# Binding a strand and a helix on a DUF4062 protein

An exposed strand offers backbone groups that need hydrogen-bond partners, while greasy side chains nearby need cover and charged ones need water or an opposite charge. A binder must meet all these demands at once on this target, a DUF4062 domain-containing protein from Clostridia. Every structure and outcome here is computed, and none is measured.

Target sequence: MPKRITVYDVLISCPSDVGEYIDSIKRGVYRFNSTHGEYRGIILRTKYWKDDSFAQSGGKAQELLNQQIVETSDLAIAVFWTKFGEPTAHFASGTEEEIETMILKGKQVFLYFLDKPVSPSMMNSREYKKIANFKKKYRDKGIYSIVKDERELESRIEDGLIRYFFA

Starting minibinder, 75 residues: RTLEARGTRRFAGKDKERELREALAEYGLSISELPPSDIKASPEITLSLYYDEDDDSEYVLVRGSRFAPLIRLRR

The predicted pose of the binder on its target:
Amino acid sequence: MPKRITVYDVLISCPSDVGEYIDSIKRGVYRFNSTHGEYRGIILRTKYWKDDSFAQSGGKAQELLNQQIVETSDLAIAVFWTKFGEPTAHFASGTEEEIETMILKGKQVFLYFLDKPVSPSMMNSREYKKIANFKKKYRDKGIYSIVKDERELESRIEDGLIRYFFA
Amino acid sequence: RTLEARGTRRFAGKDKERELREALAEYGLSISELPPSDIKASPEITLSLYYDEDDDSEYVLVRGSRFAPLIRLRR
Repeated sequence: MPKRITVYDVLISCPSDVGEYIDSIKRGVYRFNSTHGEYRGIILRTKYWKDDSFAQSGGKAQELLNQQIVETSDLAIAVFWTKFGEPTAHFASGTEEEIETMILKGKQVFLYFLDKPVSPSMMNSREYKKIANFKKKYRDKGIYSIVKDERELESRIEDGLIRYFFA
Repeated sequence: RTLEARGTRRFAGKDKERELREALAEYGLSISELPPSDIKASPEITLSLYYDEDDDSEYVLVRGSRFAPLIRLRR
């Protein structure tokens, strides 16, 4: 009997300040694939706008990204750190819009807040207040995790995926 | 989507990284796009070719001990 796998697309949703941790997020997903997923016939692919979007005209950037990568994703991993992001037409940030879109469609969202120390120049009280407000709003929709650094982020992503697919 | 397996190649031993680089190049892929520390930490790496019957696309799964990215081929 030929070996078959089911592929799920995982949206990586985050503001620009999380960019240096994208590899850690991907590693959590790739470790899931190698340690648990493939044995059970499941492989996850990441979708991240810098890696997986394509040039297109005919609409606002967030609307095009929604069509290209958000709407085609099966679940999402969202990460905030020091920035909430830039407003869109209907949301206080693109990341918030992506999270709310996934939830509205009944799709799983894993939400993480990175609590890693930052230099004073990276601190912005308005951004932190937006993040705090979003935490409060999100508790009506799900449970989030706080992680102290990129190693914990990677580990918690792998653990979350294992529990979601195989618990 | 569901993919069908089409074959597997294995890389191990002293020539693992060189042979892997050459095999990836056959698919138009660069080994530099993979995590170098995880490649070194993996005693064996496999490349498994997968096929999507619905749209005739091909994928390669690059599996090591601590990573397994699935990469869509453009051909």

In the starting model, the binder's first strand pairs with the target's backbone at Lys3, Ile5 and Val7. Its fourth strand meets the target helix bearing Tyr30, Asn33 and Ser34. Each design mutates the running best, initially this starting binder.

## The paired strand and its surroundings

Design 1. With R1L, is predicted binding tightened or loosened?

Result: Loosened, and by a lot. Binder Arg1 hydrogen-bonds to the backbone of target Val7 but lies near the like-charged target Arg45. Leucine keeps the bond, removes the charge and packs against Val7. However, binder Tyr59 loses contact with Arg45, and binder Phe67 loses its backbone hydrogen bond to target Ser34. These losses may outweigh the local gain.

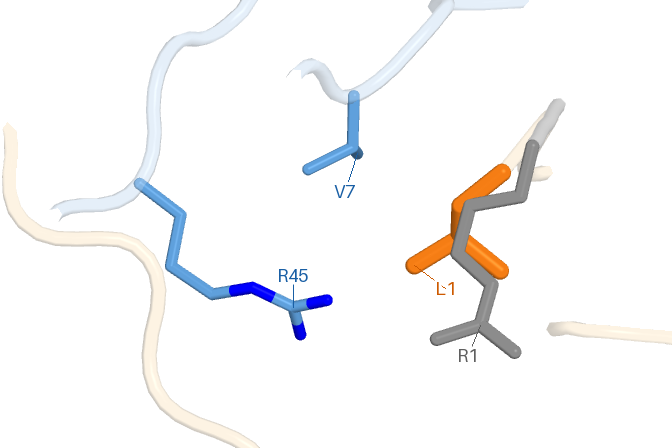
R1L near target Val7 and Arg45, with the old side chain gray, the new one orange and target residues blue. The close-ups each come from a single predicted structure, whose polar contacts are dashed; only those that persist from model to model count as bonds in the text.

Design 2. After S37E and P43A, is the binder predicted to attach better?

Result: No, about as before. Position 37 in the binder's second helix and position 43 in a loop make no lasting target contact before or after, which may explain the tolerance. Neither mutation is kept.

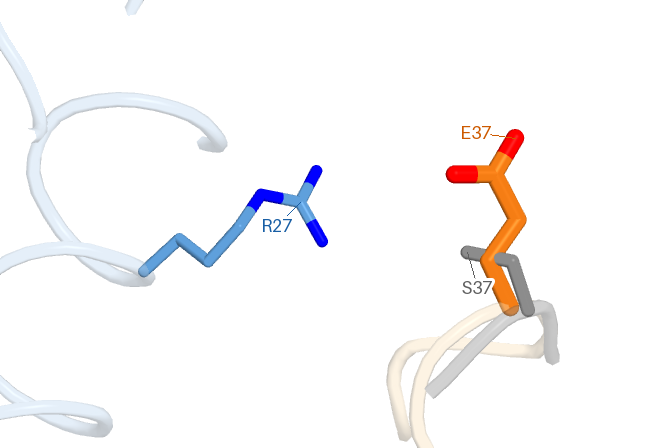
S37E, shown with target Arg27.

Design 3. Do E4A and Y50F bring about stronger predicted binding than that of the running best?

Result: No; it roughly matches. Alanine gives up binder Glu4's packing and salt bridge with target Arg4, but binder Glu53 forms a bridge instead, perhaps compensating. On the second strand, phenylalanine covers target Ile5 as tyrosine does. The running best stands.

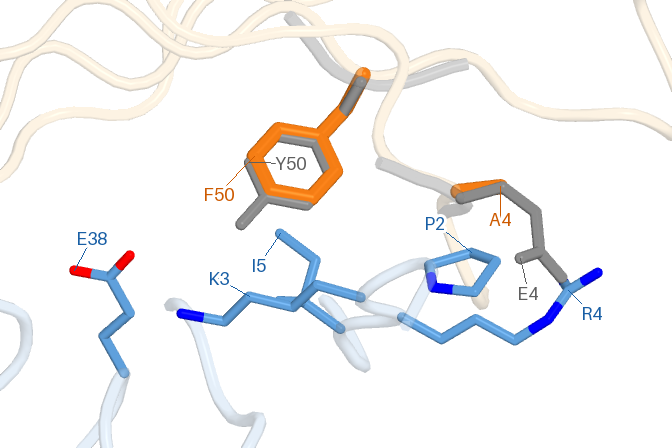
Y50F and E4A beside target Pro2, Lys3, Arg4, Ile5 and Glu38.

Design 4. If R1E and F67V were the only differences from the running best, would predicted binding remain the same?

Result: No, it would fall sharply. Binder Arg1 and Phe67 use their backbones to bond with target Val7 and Ser34. Glutamate might seem a good partner for target Arg45, but this design has no reliable modelled placement, and neither mutation can be singled out.

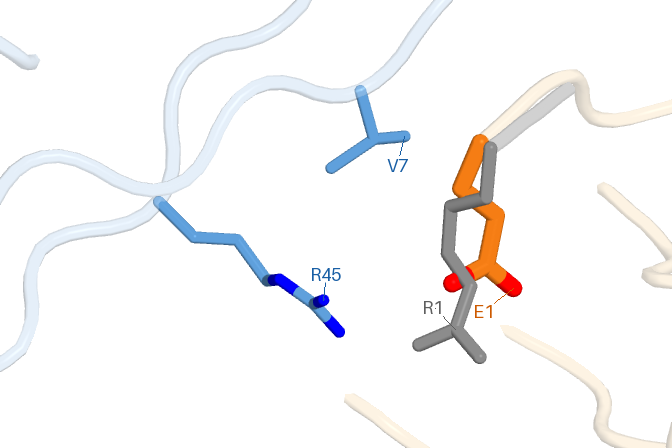
R1E near target Val7 and Arg45.

Design 5. Does Y59W tighten or loosen the modelled binding?

Result: It loosens it, by the look of it. Tryptophan on the binder's third strand rests against target Arg45, as tyrosine does. Yet hydrogen bonds from binder Arg63 to target Tyr39 and from binder Phe67 to target Ser34 disappear. The larger ring may shift how the binder sits.

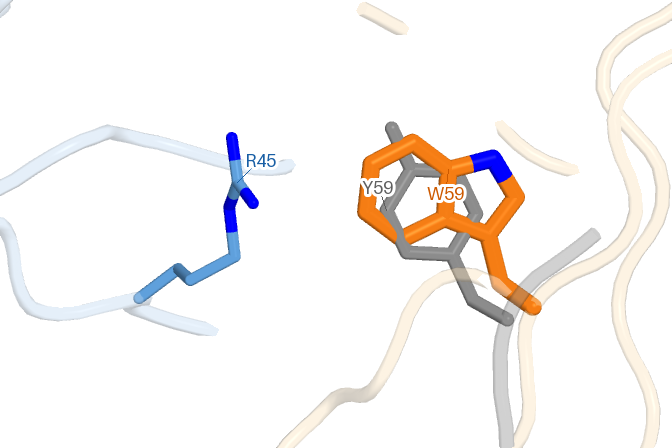
Y59W beside target Arg45.

Design 6. Is the binder expected to attach better after R1F?

Result: No, it attaches less well in the prediction. Phenylalanine keeps the backbone bond to target Val7 and packs against Val7 and Arg45. Binder Thr2 trades packing for a hydrogen bond with target Arg4, and binder Tyr50 gains one with target Glu38. But the same Tyr59 and Phe67 contacts vanish as with leucine, suggesting that Arg1 helps maintain the wider fit. The starting binder remains the running best.

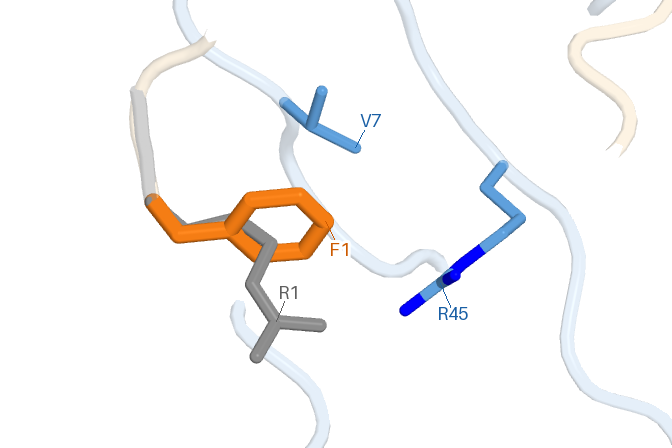
R1F against target Val7 and Arg45.

## The target's N-terminus and helix face

Design 7. Do A5L and R66G bring about stronger computed binding?

Result: Yes, stronger binding is predicted, and this becomes the running best. Leucine preserves alanine's backbone pairing and packing with target Lys3, and offers more hydrocarbon to lie along the lysine. In a binder loop, glycine removes Arg66's positive charge from beside target Arg31 and makes a backbone hydrogen bond to target Ser34. Either mutation, or both, could be responsible.

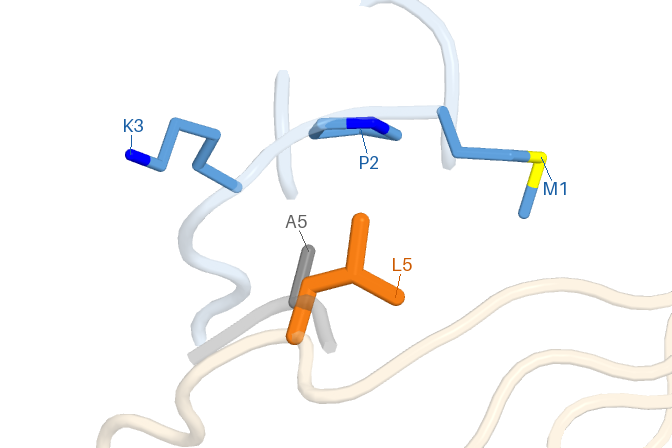
A5L beside target Met1, Pro2 and Lys3.

Design 8. Would predicted binding stay the same with Y50G and A68M?

Result: No, it would drop steeply, with no dependable model of the complex. In the running best, binder Tyr50 covers target Ile5 and hydrogen-bonds to the backbone of target Pro2. Binder Ala68 nestles against target Asn33 and Ser34, its backbone bonding to target Tyr30 and Asn33. Glycine removes a ring and methionine may crowd a close fit, but their effects cannot be separated.

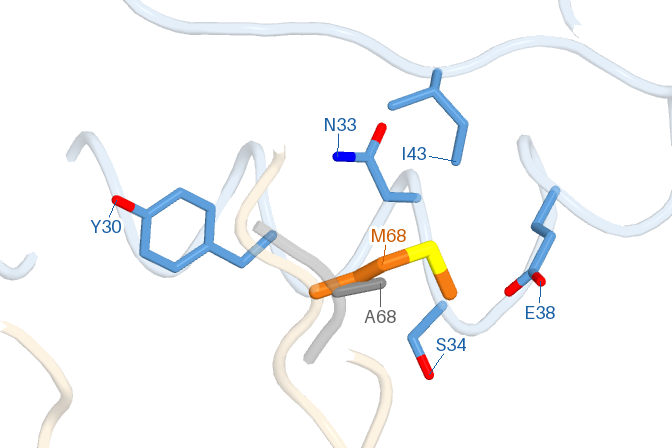
A68M overlaid on the earlier design's pose, with target Tyr30, Asn33, Ser34, Glu38 and Ile43.

Design 9. With L5F and Y50N, is predicted binding tightened or loosened?

Result: Greatly loosened, and the binder's position becomes uncertain. Phenylalanine adds bulk where binder Leu5 meets target Lys3, while asparagine puts a short polar group where binder Tyr50 covers target Ile5. Together with Designs 3 and 8, this suggests that position 50 needs a ring, although it never changes alone.

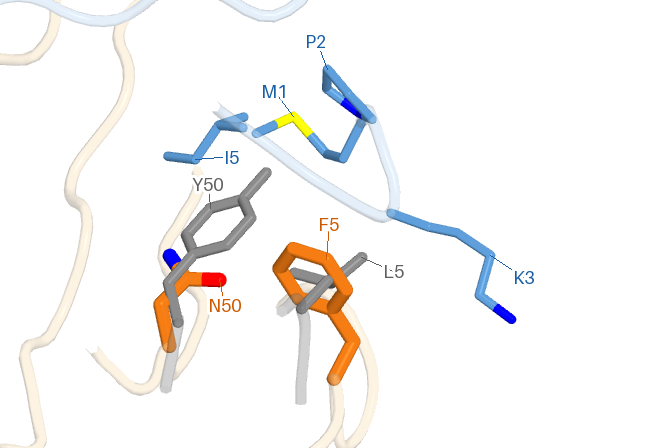
Y50N and L5F overlaid on the earlier design's pose, near target Met1, Pro2, Lys3 and Ile5.

Design 10. After P69V, does the modelled binder attach better?

Result: Yes, it is predicted to attach better, and the mutation is carried forward. Valine, like proline, packs against target Tyr30. Binder Pro35 now touches that ring too, while binder Leu61 loses contact with target Glu38. Valine favors strands and restores the backbone NH that proline lacks, so it may steady the binder's fourth strand.

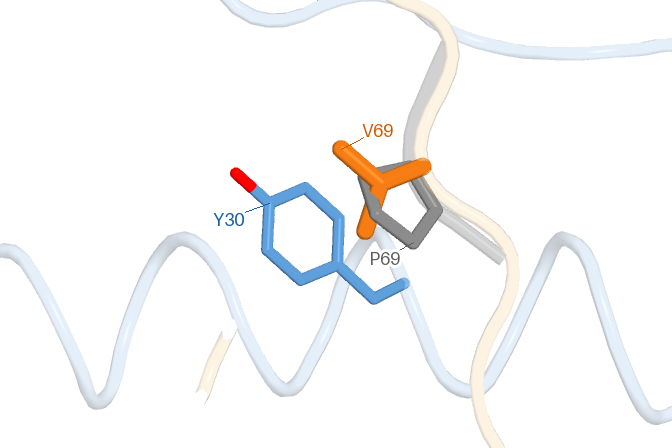
P69V against target Tyr30.

## The nonpolar patch and the charged rim

Design 11. Do L5R and R74M strengthen predicted binding beyond the running best?

Result: No; it is about level, and neither is kept. Arginine retains leucine's pairing and packing with target Lys3 and adds a hydrogen bond to the backbone of target Pro2. Its long stem may substitute for leucine. Binder Arg1 no longer lies close to target Arg45, and loop position 74 has no persistent target contact either way.

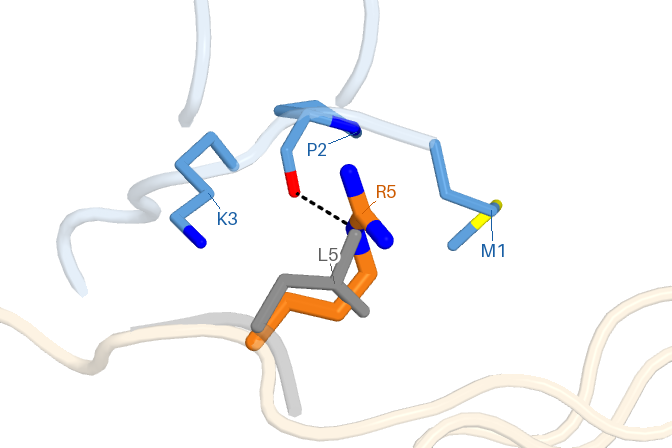
L5R beside target Met1, Pro2 and Lys3.

Design 12. If D56G were the only difference, would computed binding remain the same?

Result: Yes, essentially the same. Neither aspartate nor glycine at this position in the binder's third strand holds a target contact, so there is probably little to gain or lose. Asp56 stays.

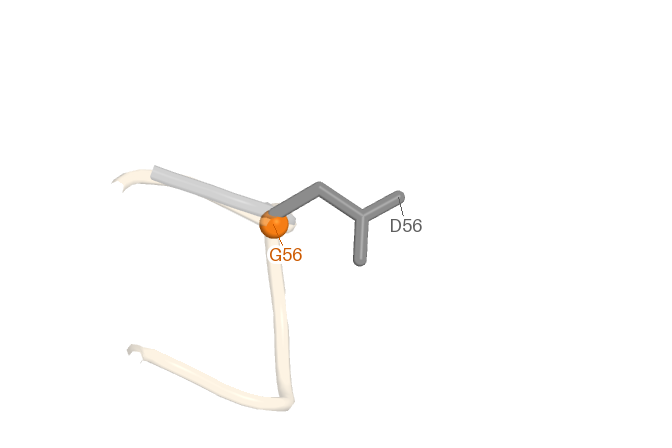
D56G, with no target residue near enough to draw.

Design 13. Do L3N and A68E tighten or loosen predicted binding?

Result: They loosen it severely, leaving no trustworthy placement. Binder Leu3 pairs with the backbone of target Ile5 and packs against Ile5 and Val7, a greasy surface ill-suited to asparagine. Glutamate brings bulk and charge to binder Ala68's snug spot beside target Asn33 and Ser34. Either could be the cause.

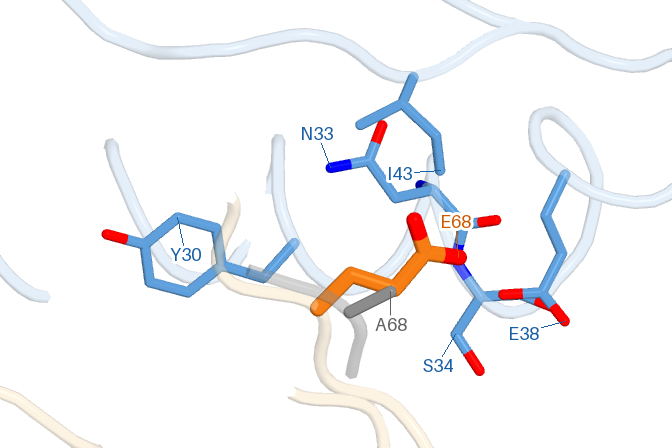
A68E overlaid on the earlier design's pose, with target Tyr30, Asn33, Ser34, Glu38 and Ile43.

Design 14. Is attachment predicted to improve after L61K and F67L?

Result: No, the modelled binder attaches far less well. Lysine keeps binder Leu61's contact with target Ile43, adds packing on target Met1 and Glu38, and forms a salt bridge with Glu38. Leu67 retains the backbone bond to target Ser34 and touches target Tyr30. Binder Arg63 also gains contacts with target Ser34 and Tyr39. These gains do not explain the loss; partly burying a charge beside Ile43, or removing the Phe67 ring, might.

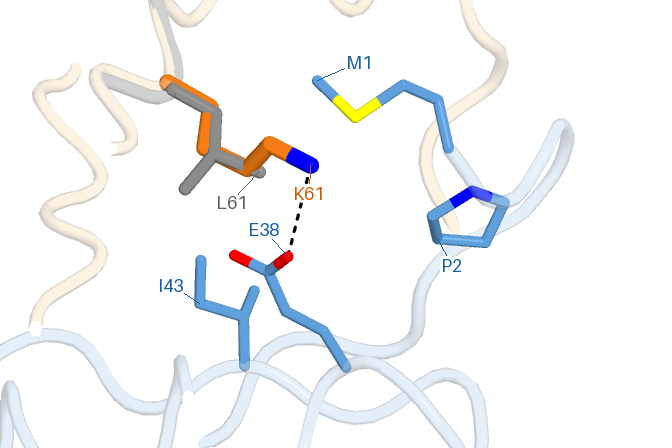
L61K among target Met1, Pro2, Glu38 and Ile43.

Design 15. Do E4D and G66D bring about stronger predicted binding?

Result: No; it matches the running best, which is retained. The shorter Asp4 keeps the salt bridge to target Arg4 but loses the packing. Binder Gly66 now only grazes the target helix, whereas aspartate forms a salt bridge with Arg31 and a backbone hydrogen bond to Ser34. The effects may cancel, or exposed charge pairs may add little.

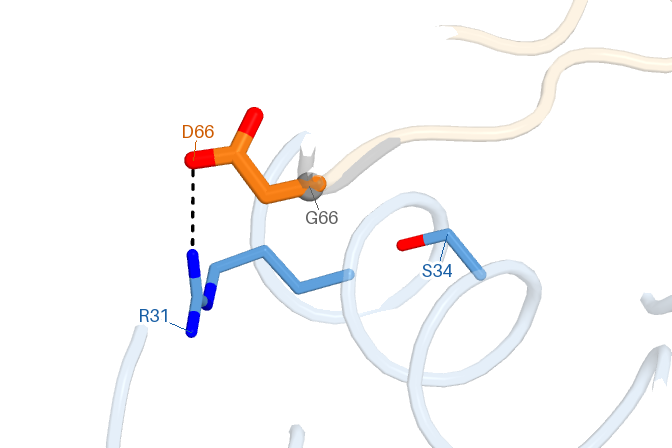
G66D beside target Arg31 and Ser34.

Design 16. With G7S and S37E as the only differences, would predicted binding remain the same?

Result: No, it would increase, and both mutations are kept. Neither position, in the binder's first strand and second helix, has a stable target contact before or after, so contacts do not explain the gain. Serine may stiffen the strand. S37E makes no apparent difference in Design 2, but there it has a different partner and background.

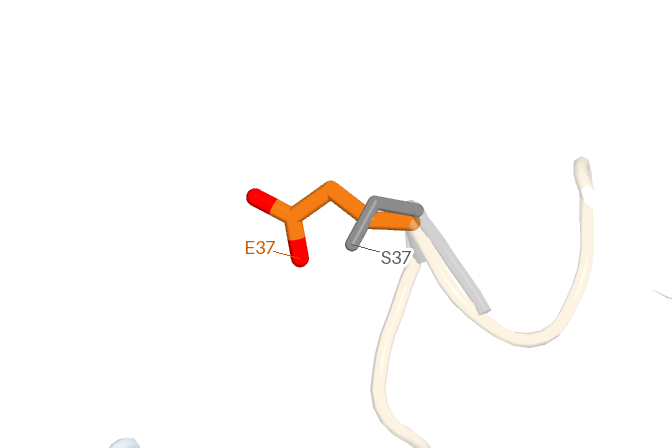
S37E, with no target residue within drawing range.

## What this target wants from a binder

Design 16 is the overall best, carrying A5L, G7S, S37E, R66G and P69V. It has a confidently modelled interface and is predicted to bind far better than the starting binder.

Its sequence: RTLELRSTRRFAGKDKERELREALAEYGLSISELPPEDIKASPEITLSLYYDEDDDSEYVLVRGSGFAVLIRLRR

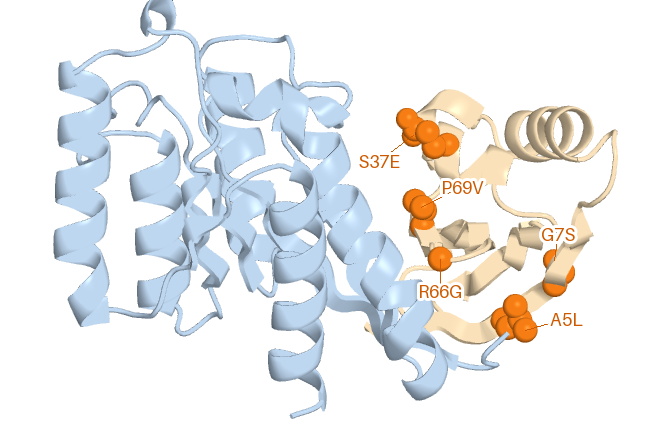
The whole final complex, with the target pale blue, the binder pale orange and side chains that differ from the start as orange spheres.

The predictions favor backbone pairing from binder positions 1, 3 and 5 to target Val7, Ile5 and Lys3. Arginine at 1 fares better than leucine or phenylalanine, while 5 accommodates leucine or arginine. Binder Leu3, Leu61, Leu70 and an aromatic ring at 50 provide nonpolar cover for target Ile5, Val7 and Ile43.

Against the target helix, the models favor a small alanine at binder position 68 and valine over proline at 69, with binder Phe67 bonding through its backbone to target Ser34. Around the rim, binder Glu4, Asp38 and Arg63 form salt bridges with target Arg4, Arg27 and Glu38, respectively, though added bridges do not guarantee a predicted gain.

The predictions argue against tryptophan at binder position 59. More tentatively, because these mutations come in pairs, they disfavor polar replacements at 3 and 61, loss of the ring at 50 or 67, bulk at 68, and a positive charge at 66 facing target Arg31.